Antibody Fv substitutions against a Thermoplasmata peroxidase

The target was a peroxidase from Thermoplasmata, possibly a single domain of it: MIKDYRSVELPERLKAMISYAFELTKTPWEMKEEDVFSLKNTGFSDADILAINLIISYFNFVNRIALGLGVEFTGDEVTGYRY

The starting Fv, with heavy (HC) and light (LC) chains each numbered sequentially, was: VH: DVQLQESGPSLVKPSQTLSLTCSVTGDSVTNGNWSWIRKFPGNRLEYMGYVDIDGNIYYNPSLKSRISITRDTSKNQYYLDLNSVTTEDTATYYCANQLYGYWGQGTLVTVSA VL: DIVLTQSPATLSVTPGNSVSLSCRASQSVKEFLHWYQQKSHESPRLLIKFADYLVSGIPSRFSGSGSGTDFTLSINSVETEDFGMYFCQQNYSSSLTFGGGTKLEIK

All structures and outcomes here were predicted computationally, and none was measured in the lab.

When LC Ser94Glu was introduced in CDR-L3, predicted binding held steady. Like the serine, the glutamate rested against target Phe37, but it also brought a negative charge near target Glu33. Elsewhere, HC Tyr100 gained a hydrogen bond to target Glu9, and LC Tyr53 reached target Lys15. Gains and repulsion may have cancelled, and the starting design remained the template.

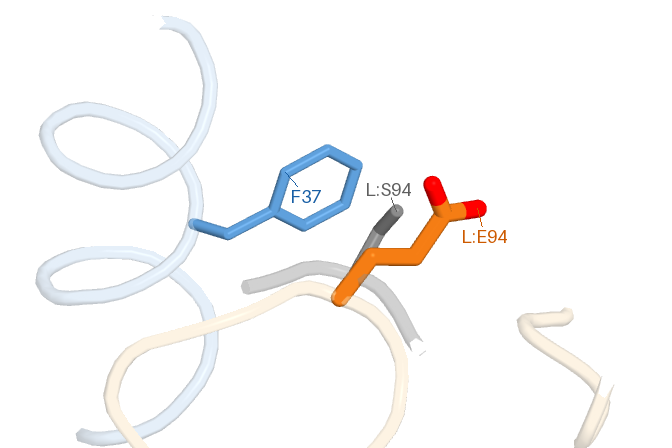
LC Ser94Glu beside target Phe37, with the old side chain in gray, the new one in orange and target residues in blue. Only one of the repeated predictions is pictured each time, with dashes for its possible hydrogen bonds; the text follows the consensus of the predictions, so the two can differ.

Against the template, the LC Asn91Ser mutant tied on predicted affinity. This CDR-L3 residue touched target Asn41 and hydrogen bonded to it through its own backbone. Serine preserved both interactions, suggesting that the amide side chain was dispensable. The template was unchanged.

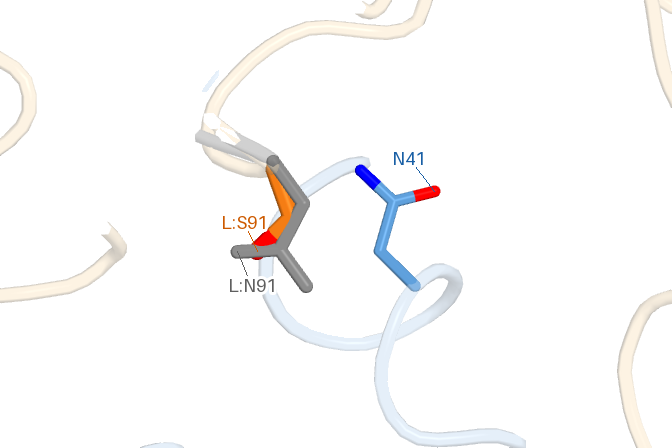
LC Asn91Ser with target Asn41.

The LC Ser94Asp substitution seemed to hurt modelled binding and was dropped. Aspartate still lay against target Phe37, so the contacts did not explain the loss. Since glutamate had been tolerated, charge alone was an unlikely cause. Perhaps the shorter side chain held its carboxylate too close to the nonpolar ring.

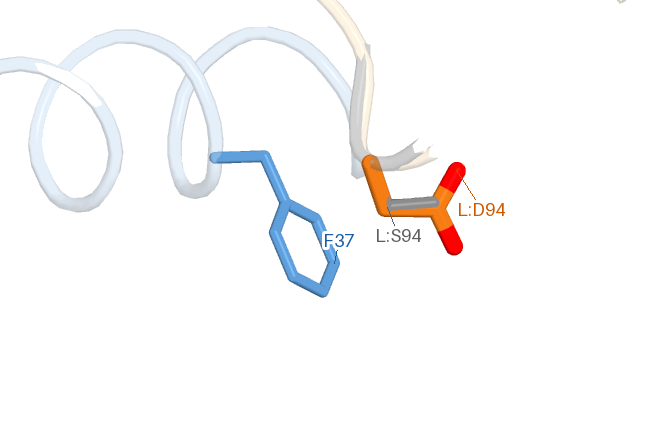
LC Ser94Asp with target Phe37.

The predicted affinity conferred by LC Tyr53Phe roughly equalled that of the template, which stayed in place. Either ring at this CDR-L2 position sat against target Pro11, so the tyrosine hydroxyl apparently contributed little.

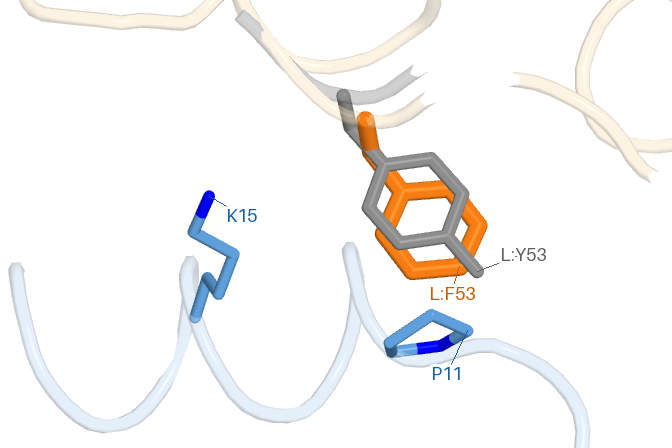
LC Tyr53Phe near target Pro11 and Lys15.

With HC Asn33Tyr and LC Phe50Asp introduced together, predicted binding loosened, and neither was kept. In CDR-H1, Tyr33 retained the hydrogen bond to the backbone of target Lys40 and also leaned on that residue, while HC Tyr50 lost its bond to target Asn41. In CDR-L2, Phe50 had covered target Glu12 and Lys15. The aspartate gained a backbone hydrogen bond to Lys15 but put like charge beside Glu12. That repulsion was a plausible cost, although the two substitutions could not be separated.

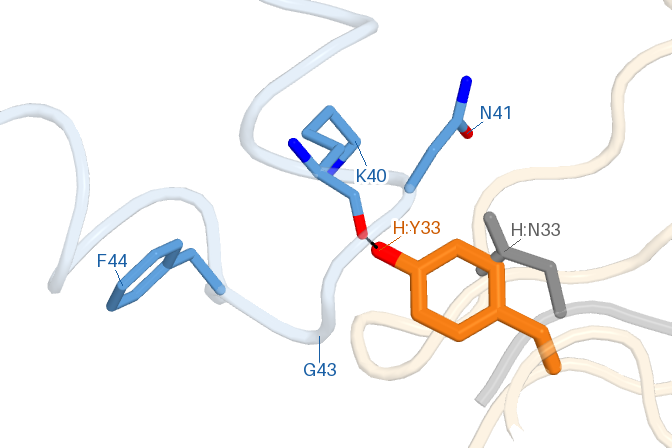
HC Asn33Tyr near target Lys40, Asn41, Gly43 and Phe44.

The HC Gly32Asn mutant beat the template on predicted affinity and replaced it. Neither residue at this CDR-H1 position made a stable contact with the target, and LC Lys49 even lost some packing against target Glu12. The contacts therefore offered no explanation, though replacing a flexible glycine might have steadied the loop.

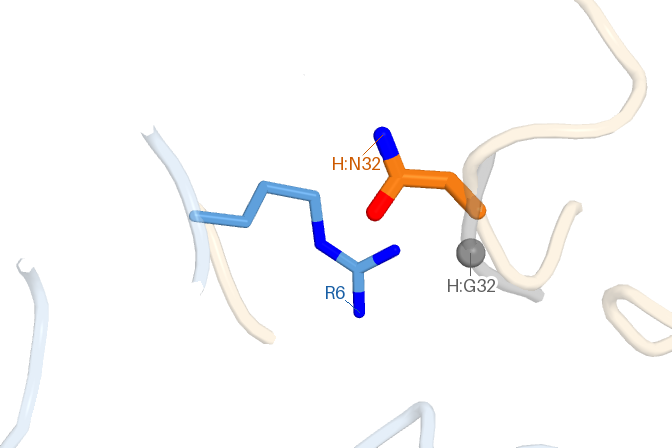
HC Gly32Asn near target Arg6.

HC Asn33Glu appeared to weaken binding in the model and was discarded. The asparagine had hydrogen bonded to the backbone of target Lys40, whereas glutamate only grazed target Asn41. An amide can donate a hydrogen bond to a backbone carbonyl and a carboxylate cannot, which probably mattered here.

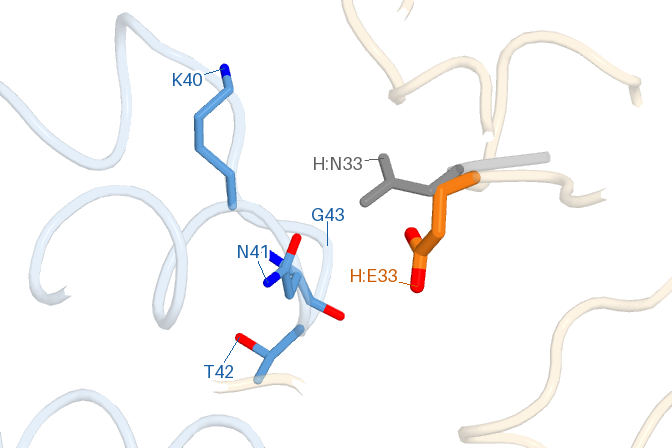
HC Asn33Glu near target Lys40, Asn41, Thr42 and Gly43.

The affinity predicted for HC Tyr58Ala with LC Tyr92Leu trailed far behind that of the template, so both tyrosines stayed. In CDR-H2, alanine gave up most of the contact with target Phe37. In CDR-L3, Tyr92 had lain against target Glu34 and Ser38, hydrogen bonded to Asp35 and formed a backbone-to-backbone bond with Ser38. Leucine made only glancing contacts and neither bond. Either lost ring could have accounted for much of the drop.

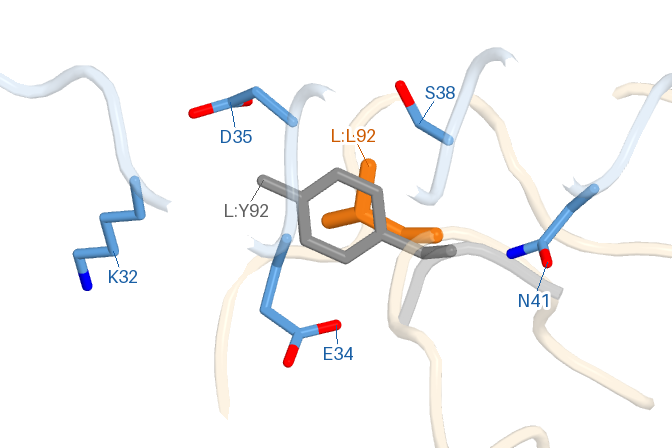
LC Tyr92Leu among target Lys32, Glu34, Asp35, Ser38 and Asn41.

Introducing HC Asp27Ser with LC Asn91Arg left predicted binding about level, and the template stood. Position 27, in CDR-H1, had no lasting target contact with either side chain. Arg91 lost the packing against target Asn41 but kept the backbone hydrogen bond, again suggesting that the main chain did the useful work there.

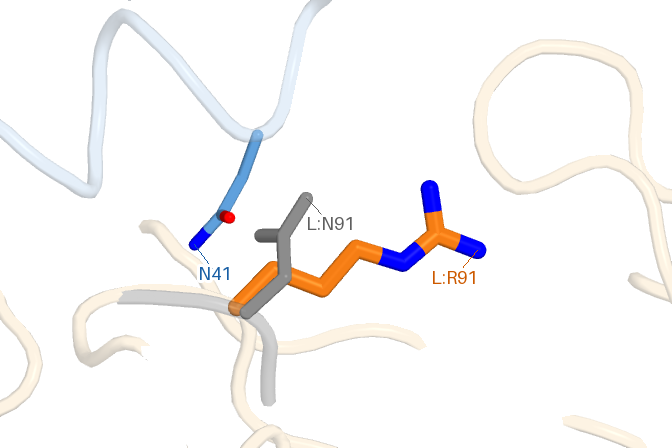
LC Asn91Arg with target Asn41.

Against the template, the mutant carrying HC Asn33Arg and LC Asp52Asn lost heavily on predicted affinity and was set aside. Arg33 touched target Asn41 but gave up the bond to the Lys40 backbone, perhaps because it was too long to aim a donor there. In CDR-L2, neutralizing Asp52 removed a salt bridge to target Lys15. Both were polar losses, and their shares were unknown.

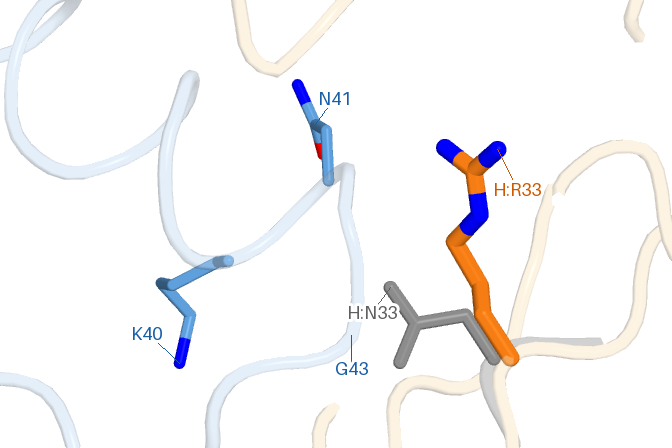
HC Asn33Arg near target Lys40, Asn41 and Gly43.

The combination of HC Ile53His and LC Tyr92Val seemed to hurt modelled binding badly and was not retained. The CDR-H2 contact merely shifted from target Gly43 to Ser45. Valine, like leucine before it, lost the hydrogen bonds to target Asp35 and Ser38, and LC Phe32 also came away from target Ser19. Two large drops involving Tyr92 pointed to a need for its long, hydroxyl-tipped ring, though it was never replaced alone.

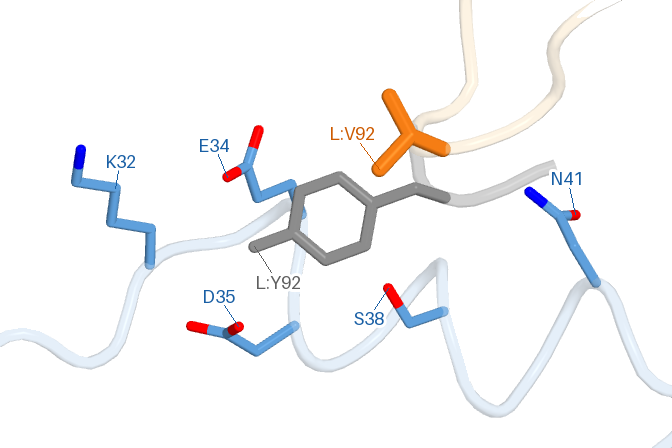
LC Tyr92Val among target Lys32, Glu34, Asp35, Ser38 and Asn41.

The predicted affinity conferred by LC Asn91Ser plus LC Ser94Glu exceeded that of the template, and both were carried forward. Ser91 kept only its backbone bond to target Asn41, while Glu94 still met target Phe37 with Glu33 nearby. Meanwhile, HC Asn33 gained a bond to the Asn41 backbone and HC Tyr50 closed against that residue. The smaller serine may have let Asn41 settle toward the heavy chain. Each substitution had been neutral alone, before HC Asn32 was present, so the benefit apparently depended on the pairing or that background.

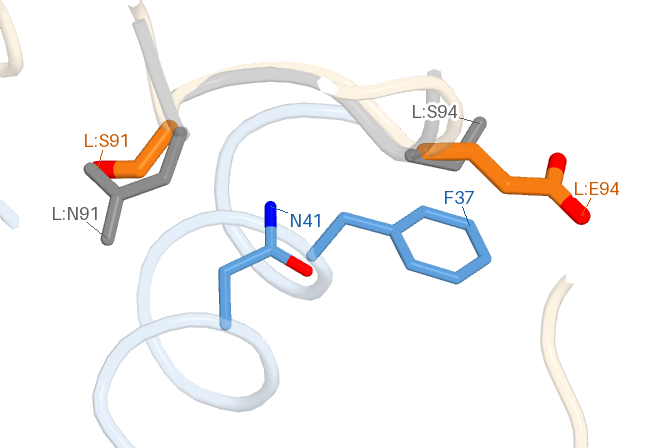
LC Asn91Ser and LC Ser94Glu with target Phe37 and Asn41.

When HC Asn33Ile and LC Phe50Trp went in, predicted binding became much looser, and the template was kept. Isoleucine touched target Asn41, but its hydrocarbon side chain could not bond to the Lys40 and Asn41 backbones. Tryptophan still covered target Glu12 and Lys15, reached Thr42 and added a backbone bond to Lys15. That extra contact did not rescue the pair. The lost Asn33 bonds were a likely cost, but the larger ring may also have crowded its neighbors.

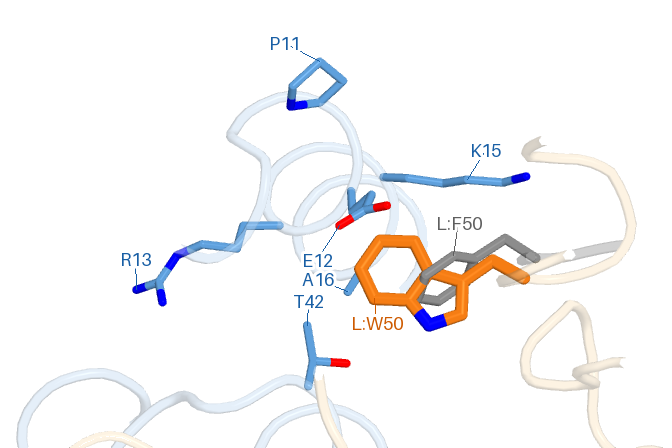
LC Phe50Trp among target Pro11, Glu12, Arg13, Lys15, Ala16 and Thr42.

Against the template, LC Tyr53Thr with LC Ser93Gly won on predicted affinity, and this mutant took over. Threonine gave up the contact with target Pro11, while glycine in CDR-L3 preserved the backbone bond to target Asn41. The gains appeared on the other chain, where the HC Asn31 backbone and HC Asn32 both hydrogen bonded to target Arg13. Trimming the light chain may have let the Fv shift slightly, though neither substitution could be credited individually.

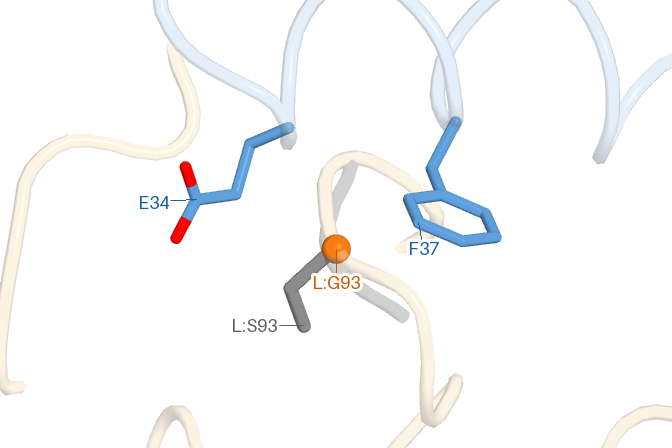
LC Ser93Gly near target Glu34 and Phe37.

HC Asn32Trp seemed to hurt predicted binding and was left out. The indole lay against target Arg6, but both CDR-H1 bonds to target Arg13 disappeared, as did the HC Asn33 bond to the Asn41 backbone. Gains elsewhere, including a salt bridge from LC Asp52 to target Lys15, did not compensate. The bulky ring probably disturbed a loop better served by a small polar residue.

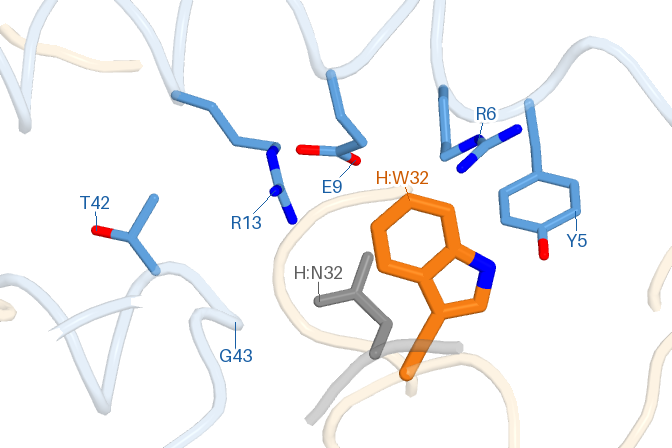
HC Asn32Trp among target Tyr5, Arg6, Glu9, Arg13, Thr42 and Gly43.

The affinity computed for HC Ile53Val matched that of the template, so isoleucine remained. Both branched side chains rested on target Ser45, and the extra carbon apparently added little.

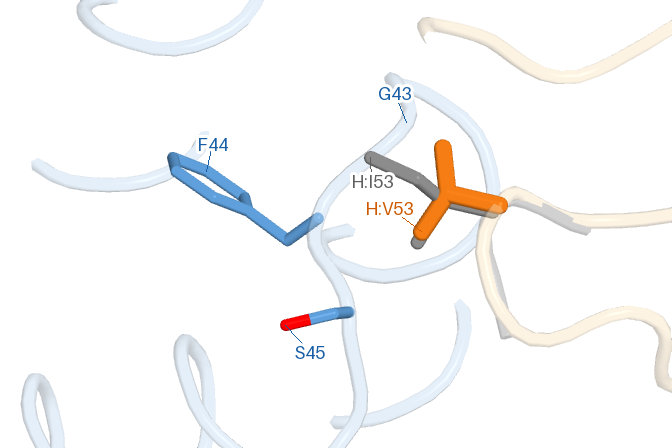
HC Ile53Val near target Gly43, Phe44 and Ser45.

The best design overall carried HC Gly32Asn and LC Tyr53Thr, Asn91Ser, Ser93Gly and Ser94Glu. It was predicted to bind far better than the starting Fv, with a confidently modelled interface.

Its sequence was: VH: DVQLQESGPSLVKPSQTLSLTCSVTGDSVTNNNWSWIRKFPGNRLEYMGYVDIDGNIYYNPSLKSRISITRDTSKNQYYLDLNSVTTEDTATYYCANQLYGYWGQGTLVTVSA VL: DIVLTQSPATLSVTPGNSVSLSCRASQSVKEFLHWYQQKSHESPRLLIKFADTLVSGIPSRFSGSGSGTDFTLSINSVETEDFGMYFCQQSYGESLTFGGGTKLEIK

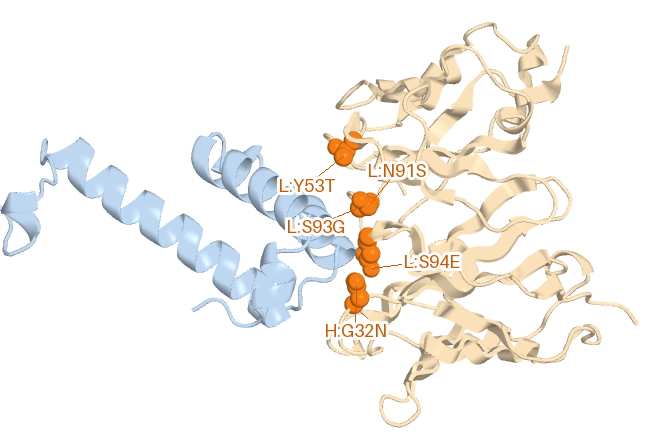
The whole final complex, with the target in pale blue, the binder in pale orange and side chains that differ from the start as orange spheres.

Overall, the predictions favored a close polar fit around target Lys40 and Asn41. HC Asn33 bonded to their backbones, HC Asp52 paired with Lys40, and HC Tyr50 and the backbones of LC 91 and 93 held Asn41. Small residues suited those two light-chain positions in combination with other substitutions, while asparagine at HC 32 offered a partner for target Arg13.

The predictions also favored keeping aromatic rings at LC Tyr92 by target Asp35 and Ser38, HC Tyr58 by Phe37, and LC Phe50 by Glu12 and Lys15, along with the charge of LC Asp52, although these were only changed in double mutants. The salt bridges from LC Lys30 to target Glu23 and Asp35, and from LC Lys49 to Glu12, persisted but were never probed. Position 53 on either chain was more forgiving. The things to avoid were aspartate at LC 94, tryptophan at HC 32, aliphatic residues at LC 92 and replacement of HC Asn33, since every mutant that lost that asparagine was predicted to bind more weakly.